# Fitting a minibinder's sheet to a helical face of a GPW/gp25 protein

The target, a GPW/gp25 family protein from an uncultured Shewanella species, presents a helical surface where valine, methionine and isoleucine lie among glutamate, serines and glutamines. A binder must cover the nonpolar side chains without stripping water from their polar neighbours and leaving them unpaired. Every structure here comes from a model, and every effect on binding is computed from those structures, not measured.

Target sequence: MHKSFPFQINQYGHIQEADDDKHLRDMMEQILFTIPGERVNRPEFGCGVQLLVFGSIQAEMLSVKQSMIQIELQKYLGHLMQLQAVNITAHESQLDILIRYLPFVGDQAKEVVFTR

Starting minibinder, 93 residues: GKIFKIKKTSILFEGNKKKEVNIEGEGEIKELEGIKVAKLTVKVTSKDKIYIVNSHAILEEDDDKVKVYFALNFPKDKNISFVYGEAEVPIEN

The two are predicted to dock like this:
Amino acid sequence: MHKSFPFQINQYGHIQEADDDKHLRDMMEQILFTIPGERVNRPEFGCGVQLLVFGSIQAEMLSVKQSMIQIELQKYLGHLMQLQAVNITAHESQLDILIRYLPFVGDQAKEVVFTR
Amino acid sequence: GKIFKIKKTSILFEGNKKKEVNIEGEGEIKELEGIKVAKLTVKVTSKDKIYIVNSHAILEEDDDKVKVYFALNFPKDKNISFVYGEAEVPIEN
């Protein structure tokens, strides 16, 4: 058992990949849930998707938010990952946003769901 | 609302493979809850295949130009990721 060398390489690689993936998910969350105008120095930043649950959810607005998510994620994170899919499911007072992506640092597609 | 046309090339991902595609179509400008958008209907052509795609583009208007951001989805072909694109088009008076 190569505790010092293989464990350090595997642990470093594993820890680094986990930190990078958490960073990606943290950035995704910021992009999704920042309402445009909330950031004084970046008033255009954010999708504000949580606002979808405060009114009638109309198909056209859902399509617009779908596009906003894909565009903003690609714009800010497209250099770190291949964005593969975004799915929004909205039910009464709950919103689920599924994002499928392939980080460039790694070899496996990942999936995350944000719920509000 | 106002109408604009798009004609450009972009990259489509089929699995891990990149393919160059031609995008041609039009968008109708409208505003939904304070957001400038366009309803796009575009034809995406790749070698042997043609797709008709409907989407909503996000717009940034400047004086005499519109910056158009779009993501095109292909729900009937699960091997294809979406196609991202940006374009600048003139506003017709």
């Amino acid at each position: 058992m190569h505790k010092s060398f293989p464990f350090q390489i595997n642990q470093y690689g594993h820890i680094q990949e986990a930190d990078d993936d958490k960073h990606l998910r943290d950035m995704m969350e910021q992009i999704l849930f920042t309402i445009p105008g909330e950031r004084v120095n970046r008033p255009e930043f954010g999708c504000g998707v949580q606002l979808l649950v405060f009114g009638s959810i109309q198909a056209e607005m859902l399509s617009v938010k779908q596009s906003m998510i894909q565009i903003e994620l690609q714009k800010y994170l497209g250099h770190l990952m291949q964005l593969q899919a975004v799915n929004i499911t909205a039910h009464e007072s709950q919103l689920d946003i599924l994002i499928r992506y392939l980080p460039f640092v790694g070899d496996q597609a990942k999936e995350v769901v944000f719920t509000r | 609302g106002k109408i604009f046309k798009i004609k450009k090339t972009s990259i489509l991902f089929e699995g891990n493979k990149k393919k160059e595609v031609n995008i041609e179509g039009e968008g109708e400008i409208k505003e939904l809850e304070g957001i400038k958008v366009a309803k796009l209907t575009v034809k995406v052509t790749s070698k042997d295949k043609i797709y008709i795609v409907n989407s909503h583009a996000i717009l940034e208007e400047d004086d005499d130009k519109v910056k158009v951001y779009f993501a095109l989805n292909f729900p009937k072909d699960k091997n294809i990721s979406f196609v991202y694109g940006e374009a600048e088009v003139p506003i017709e008076n």

The binder meets this surface mainly with its β-strands. Each candidate is made from the parent, meaning the best design so far, and compared with it. Mutations carry forward only when a candidate becomes the new parent.

## Candidate 1

His56Asn + Tyr84Phe is predicted to leave binding about the same. On binder strand 5, Asn56 gives up histidine's hydrogen bond to target Glu60 but bonds to Ser63 and Ser67. Meanwhile, binder Lys39 replaces Lys30 as Glu60's salt-bridge partner. On strand 7, Phe84 keeps target Gln74 and trades Ile71 for Gln70. These exchanges may roughly cancel.

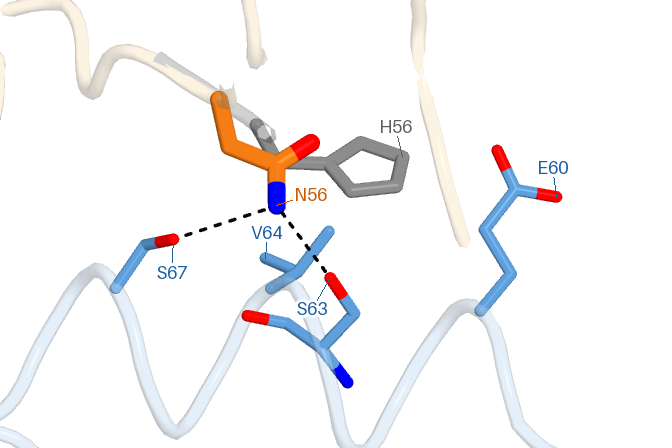
His56Asn, with the old side chain gray, the new one orange, and target Glu60, Ser63, Val64 and Ser67 blue. Only one of the repeated predictions is pictured each time, with dashes for its possible hydrogen bonds; the text follows the consensus of the predictions, so the two can differ.

## Candidate 2

Ser55Gln + His56Met is predicted to diminish binding sharply. Binder Met56 still rests against target Val64 and keeps its backbone bond to Ser67, but the hydrogen bonds to Glu60 and Ser63 disappear. Methionine has no side-chain donor, which plausibly hurts here. Binder position 55 only grazes the target before and after, though its effect cannot be separated.

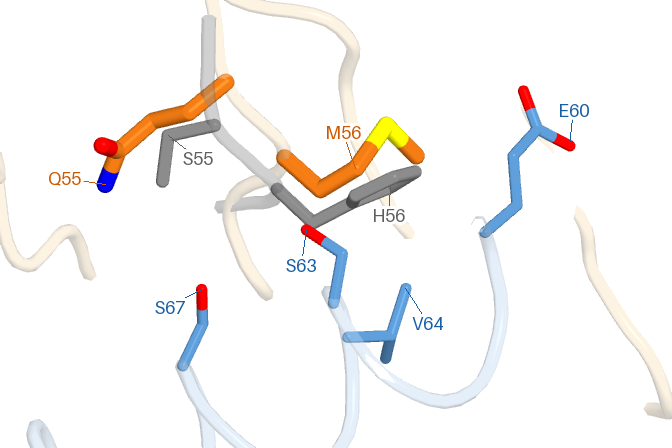
His56Met and Ser55Gln beside target Glu60, Ser63, Val64 and Ser67.

## Candidate 3

With His56Tyr + Ile80Gly + Ser81Leu, predicted binding diminishes. Binder Tyr56 keeps a hydrogen bond to target Glu60 and now packs against Ser63 instead of bonding to it. Neither new loop residue holds a lasting contact, and binder Asn73 loses its hydrogen bond to target Gln70. The cost could lie with any of the mutations.

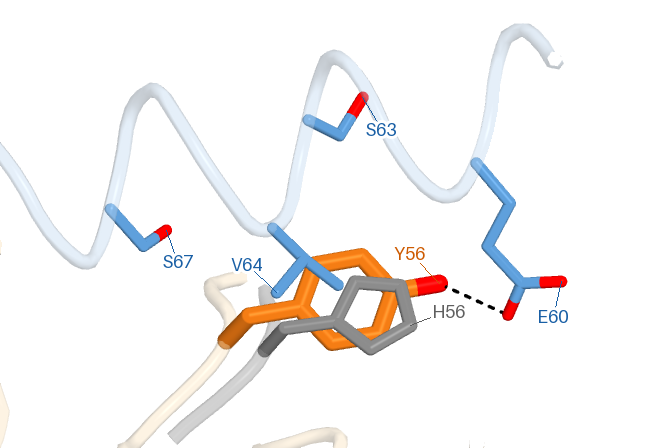
His56Tyr near target Glu60, Ser63, Val64 and Ser67.

## Candidate 4

Glu61Ile + Ala71Phe is predicted to boost binding, and this candidate becomes the parent. On binder strand 6, Ala71 reaches only target Gln70, whereas Phe71 also covers Gln74 and Leu83. A flat ring can lie against glutamine side chains while giving leucine a nonpolar partner.

Elsewhere, binder Glu33 gains a hydrogen bond to the backbone of target Ser56, while binder Phe82 leaves target Gln70 and Leu83. Binder Ile61 makes no consistent target contact, so the ring is the likelier contributor, although the pair is never separated.

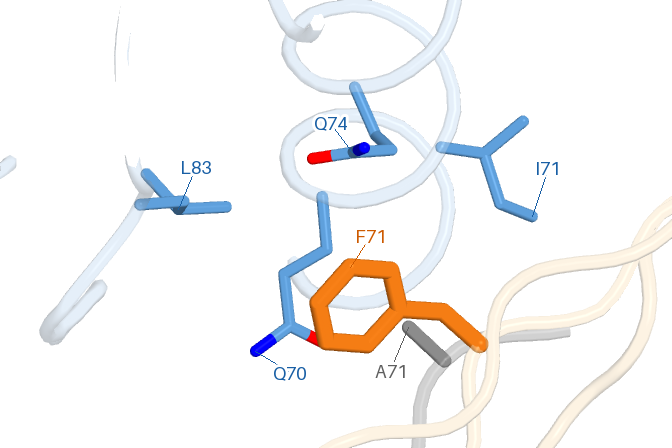
Ala71Phe with target Gln70, Ile71, Gln74 and Leu83.

## Candidate 5

Val37Ile + Phe71Leu + Asn73Leu greatly diminishes predicted binding. On strand 4, Ile37 preserves the contact with target Val64. On strand 6, however, Leu71 falls short of target Leu83, and Leu73 cannot replace asparagine's hydrogen bond to target Gln70. The binder also shifts, and its His56 loses target Glu60, suggesting a cost spread across the interface.

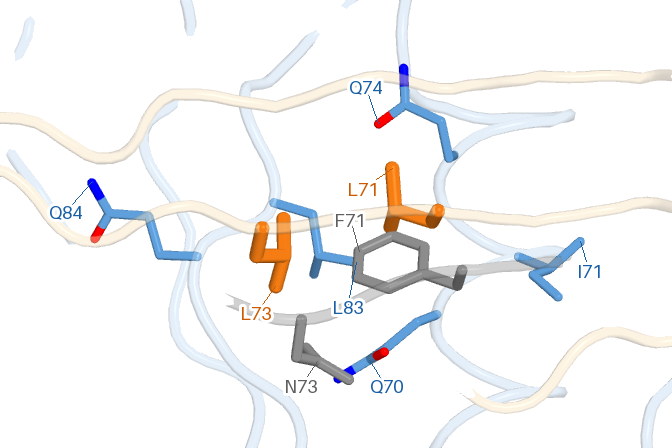
Phe71Leu and Asn73Leu beside target Gln70, Gln74, Leu83 and Gln84.

## Candidate 6

Glu33Tyr + Ile35Leu + Phe71Gln is predicted to diminish binding severely. In the parent, these binder positions touch target Met61, Met68 and the Leu83 patch, respectively. The candidate cannot be placed reliably on the target, so its contacts are unknown. Replacing a broad ring with a flexible polar amide is one plausible cause.

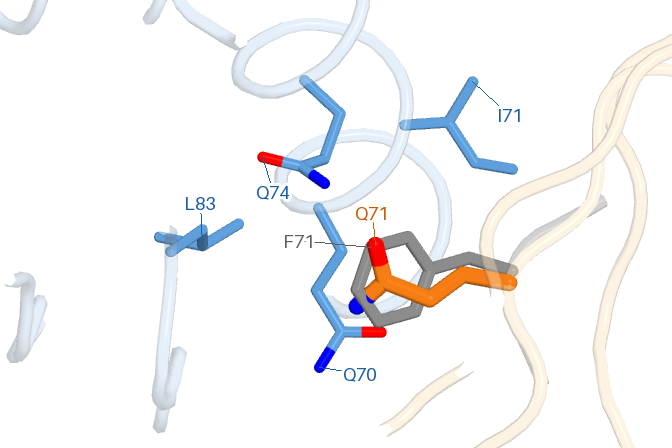
Phe71Gln with target Gln70, Ile71, Gln74 and Leu83.

## Candidate 7

For Ile58Phe + Lys78Leu, the prediction is strongly diminished binding. Binder Ile58, on strand 5, sits against target Met68 and Ile71. Phenylalanine keeps Met68 but leaves Ile71 for Val64 and Ser67, while binder loop position 78 remains without a stable contact. Both side chains at 58 are hydrophobic, so shape may be what matters.

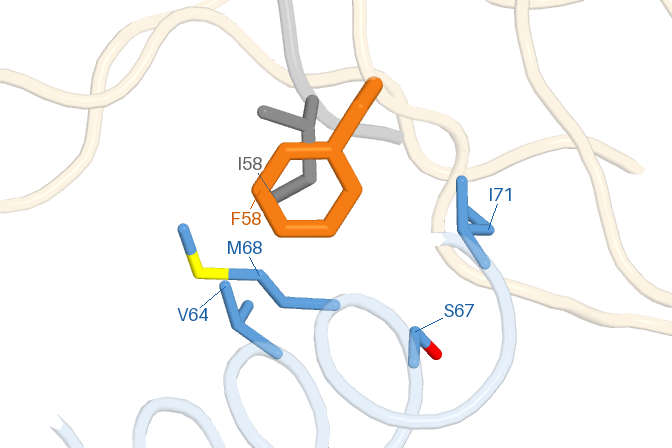
Ile58Phe among target Val64, Ser67, Met68 and Ile71.

## Candidate 8

Asn16Gln + Leu32His + Ser55Tyr is predicted to diminish binding greatly. Binder His32, on strand 3, adds a contact with target Met61, and binder Tyr55 hydrogen-bonds to target Gln70; loop residue 16 loses its faint contacts. But the binder moves, breaking both its Lys30 salt bridge and its His56 hydrogen bond to target Glu60. The new contacts apparently fail to repay the displaced ones.

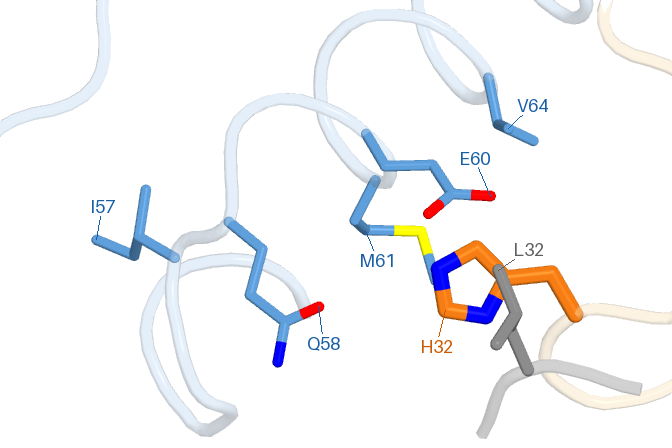
Leu32His near target Ile57, Gln58, Glu60, Met61 and Val64.

## Candidate 9

Tyr69His + Phe71Trp diminishes predicted binding. Both strand 6 positions keep their partners: target Ile71 for His69, and target Gln70, Gln74 and Leu83 for Trp71. Binder Glu33 loses its bond to the target backbone, but otherwise the contacts do little to explain the result.

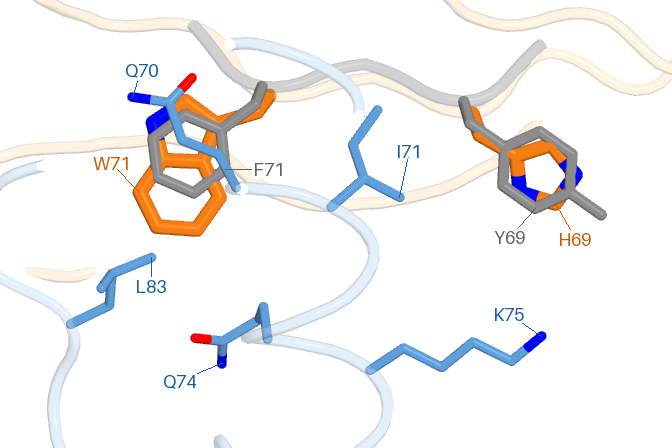
Phe71Trp and Tyr69His with target Gln70, Ile71, Gln74, Lys75 and Leu83.

## Candidate 10

Ser55Asn + Phe71Gln is predicted to diminish binding steeply. No trustworthy bound arrangement emerges, as in candidate 6, which shares Phe71Gln. The parent's Ser55 merely brushes target Ser67, whereas its Phe71 covers target Gln70, Gln74 and Leu83. Suspicion therefore falls on losing the ring, though neither candidate tests that alone.

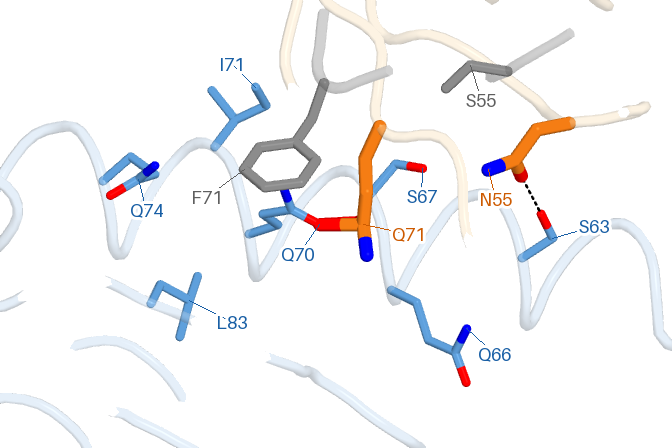
Phe71Gln and Ser55Asn with target Ser67, Gln70, Gln74 and Leu83.

## Candidate 11

Leu32Phe + Asn73Asp + Asn79Asp leaves predicted binding essentially unchanged. The binder repositions, with Phe32 meeting target Met61 and Val64 instead of Glu60. Binder Asp73 can still accept a hydrogen bond from target Gln70, and loop residue 79 stays unengaged. Binder Lys30 loses its salt bridge, but a new one between binder Glu33 and target Lys65 may compensate.

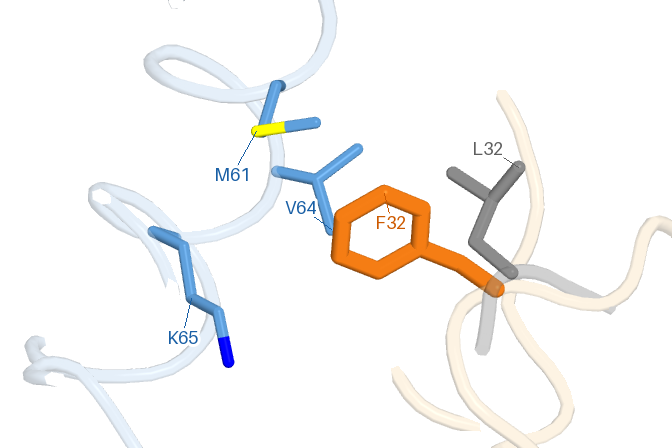
Leu32Phe near target Met61, Val64 and Lys65, with the old binder superimposed on the new pose.

## Candidate 12

His56Tyr + Tyr69Ile + Phe82Gln is predicted to diminish binding heavily. Binder Tyr56 still bonds to target Glu60, and binder Ile69 still touches target Ile71. On strand 7, Gln82 leaves target Gln74 and forms hydrogen bonds with target Gln70, Asn87 and the nearby backbone. The binder shifts, and its Phe71 also loses Gln74. Since new hydrogen bonds largely replace bonds to water, they may not offset the lost aromatic packing.

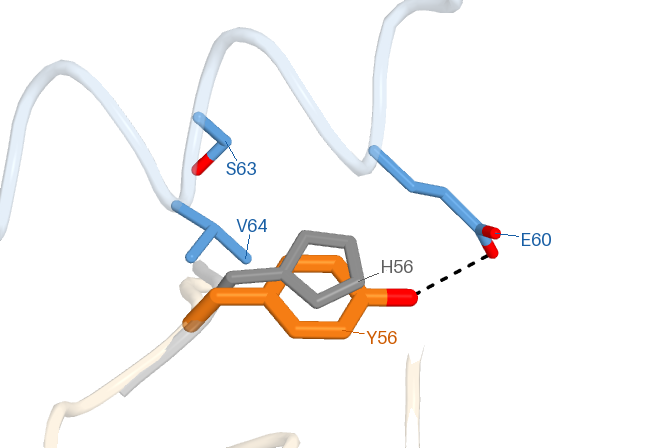
His56Tyr near target Glu60, Ser63 and Val64, with the old binder overlaid on the new pose.

## Candidate 13

Phe70Val + Asn73Phe makes little difference to predicted binding. Binder Phe73 exchanges the hydrogen bond to target Gln70 for packing across Gln70, Leu83, Gln84 and Ala85, perhaps an even trade. The leucine in candidate 5 hardly reaches this surface. Binder position 70 remains marginal to the interface.

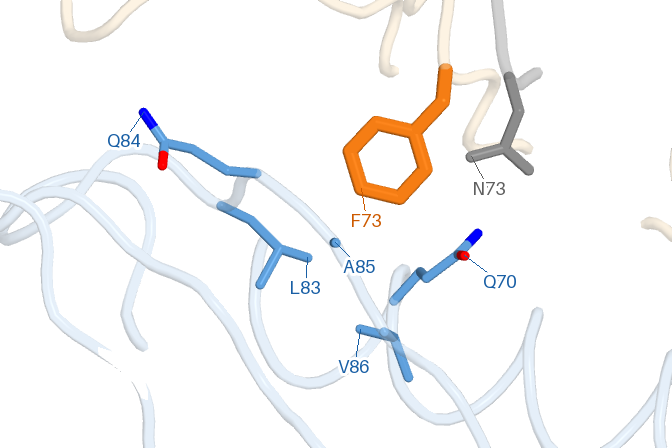
Asn73Phe beside target Gln70, Leu83, Gln84, Ala85 and Val86.

## Candidate 14

Glu33Asp + His56Tyr + Ile80Gly is predicted to boost binding, and all three pass into the new parent. Binder Tyr56 hydrogen-bonds to target Glu60 while lying against Glu60, Ser63 and Val64; a ring with a polar tip seems suited to this mixed patch. In the binder's loops, the shorter Asp33 keeps target Met61 but drops the bond to Ser56, and Gly80 surrenders packing against target Gln84.

Candidate 3 shares two of these mutations yet fares worse than its own parent. The third mutation or the changed background, now including Phe71, probably matters, so tyrosine alone cannot take the credit.

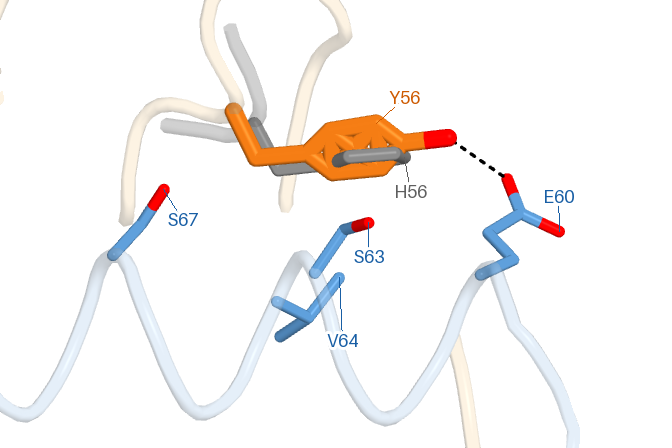
His56Tyr with target Glu60, Ser63, Val64 and Ser67.

## Candidate 15

Phe13Leu + Leu32Phe + Phe71Met is predicted to diminish binding. Binder Met71 retains target Gln70 and Gln74 but loses Ile71 and Leu83, both touched by this parent's ring. Binder Phe32 adds target Met61, while position 13 on strand 1 stays peripheral. Binder Val37 and Tyr69 also lose their packing, suggesting a looser fit along the helix.

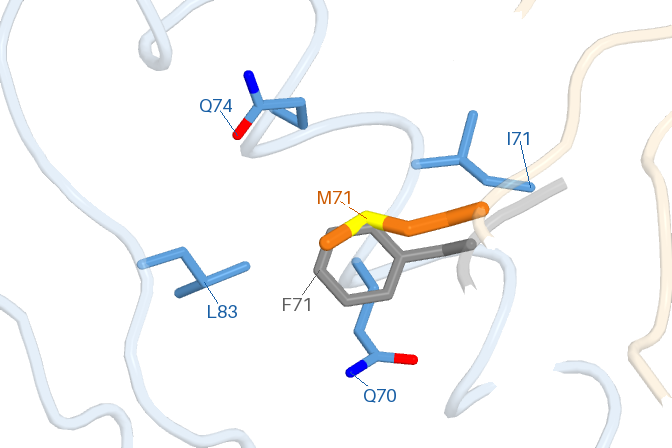
Phe71Met beside target Gln70, Ile71, Gln74 and Leu83.

## Candidate 16

With Tyr56His + Tyr84Leu, binding is predicted to diminish sharply. The restored binder His56 bonds to target Ser63 but not Glu60, and binder Leu84 keeps target Gln74 while losing Ile71. Binder Asn73 also loses its hydrogen bond. Both smaller side chains give something up, so either could contribute.

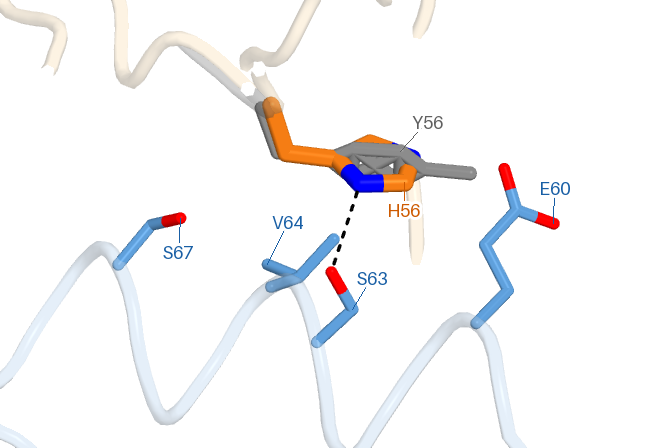
Tyr56His near target Glu60, Ser63, Val64 and Ser67.

## Candidate 17

Leu32Asn + Asp33Met + Ile58Trp diminishes predicted binding. Binder Asn32 loses leucine's packing against target Glu60, while binder Met33 keeps target Met61. Binder Trp58 meets target Met68 and Glu72 but misses Ile71. As in candidate 7, a large ring seems to fit here less well than branched isoleucine.

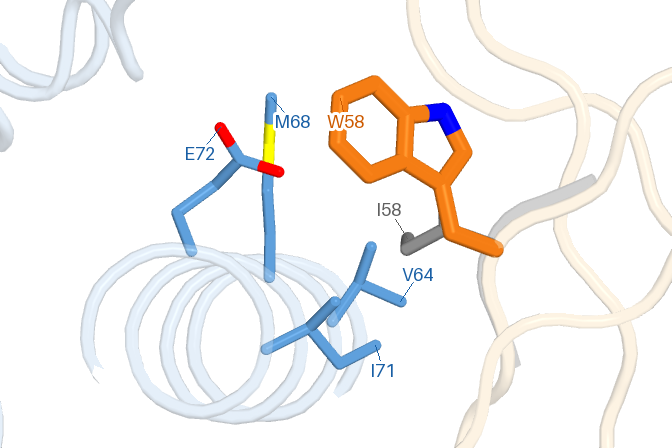
Ile58Trp among target Val64, Met68, Ile71 and Glu72.

## Candidate 18

Ile35Leu + Lys78Asn is predicted to hold binding roughly level, and the parent stays. Either isomer at position 35, on binder strand 4, offers nonpolar surface to target Met68. Binder loop residue 78 only skims target Arg100 in both forms.

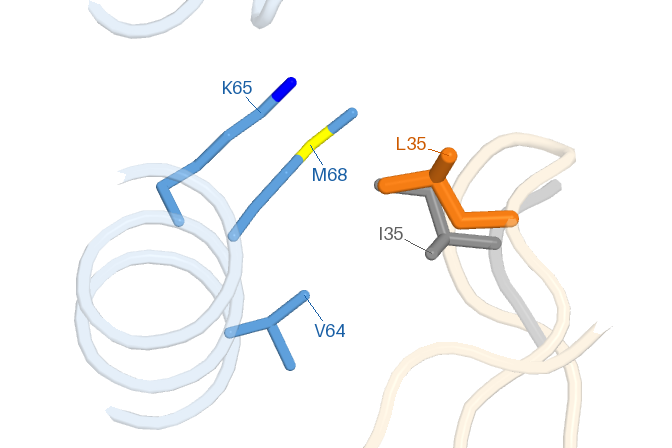
Ile35Leu with target Val64, Lys65 and Met68.

## The resulting design

Candidate 14 is the best overall, carrying Glu33Asp + His56Tyr + Glu61Ile + Ala71Phe + Ile80Gly. Its interface is modelled with confidence, and its predicted binding is far better than the starting design's.

Final sequence: GKIFKIKKTSILFEGNKKKEVNIEGEGEIKELDGIKVAKLTVKVTSKDKIYIVNSYAILEIDDDKVKVYFFLNFPKDKNGSFVYGEAEVPIEN

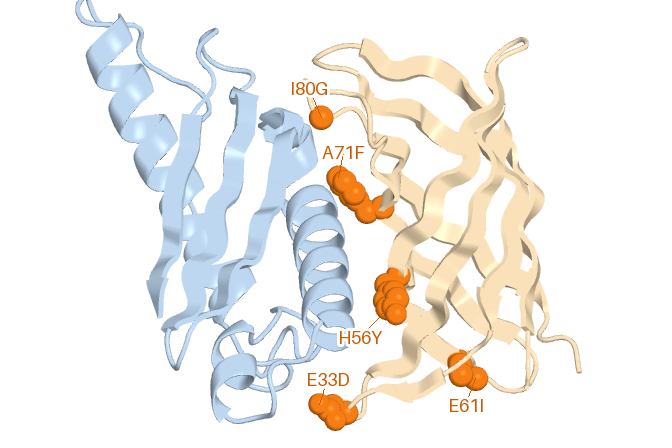
The final complex, with the target pale blue, the binder pale orange and side chains that differ from the start as orange spheres.

## What this target wants from a binder

Because mutations come in groups, these preferences are inferences. The predictions most consistently favor phenylalanine at binder position 71, spanning target Gln70, Ile71, Gln74 and Leu83. Every candidate replacing it, whether with leucine, methionine, glutamine or tryptophan, fares worse.

At binder position 56, they favor a side chain that both packs and donates a hydrogen bond near target Glu60 and Ser63. Tyrosine serves in the final background, although histidine and asparagine are workable in the starting one. Nearby, binder Lys30 supplies a positive charge for Glu60.

Between these regions, they favor branched aliphatic residues at binder positions 35, 37 and 58 over target Val64, Met68 and Ile71, with the binder's aromatic Tyr69, Phe82 and Tyr84 extending the coverage. Binder position 73 tolerates either a hydrogen-bond partner for target Gln70 or a broad ring.

The predictions argue against methionine at binder position 56, bulky aromatics at 58, and trading established aromatic packing for extra polar contacts.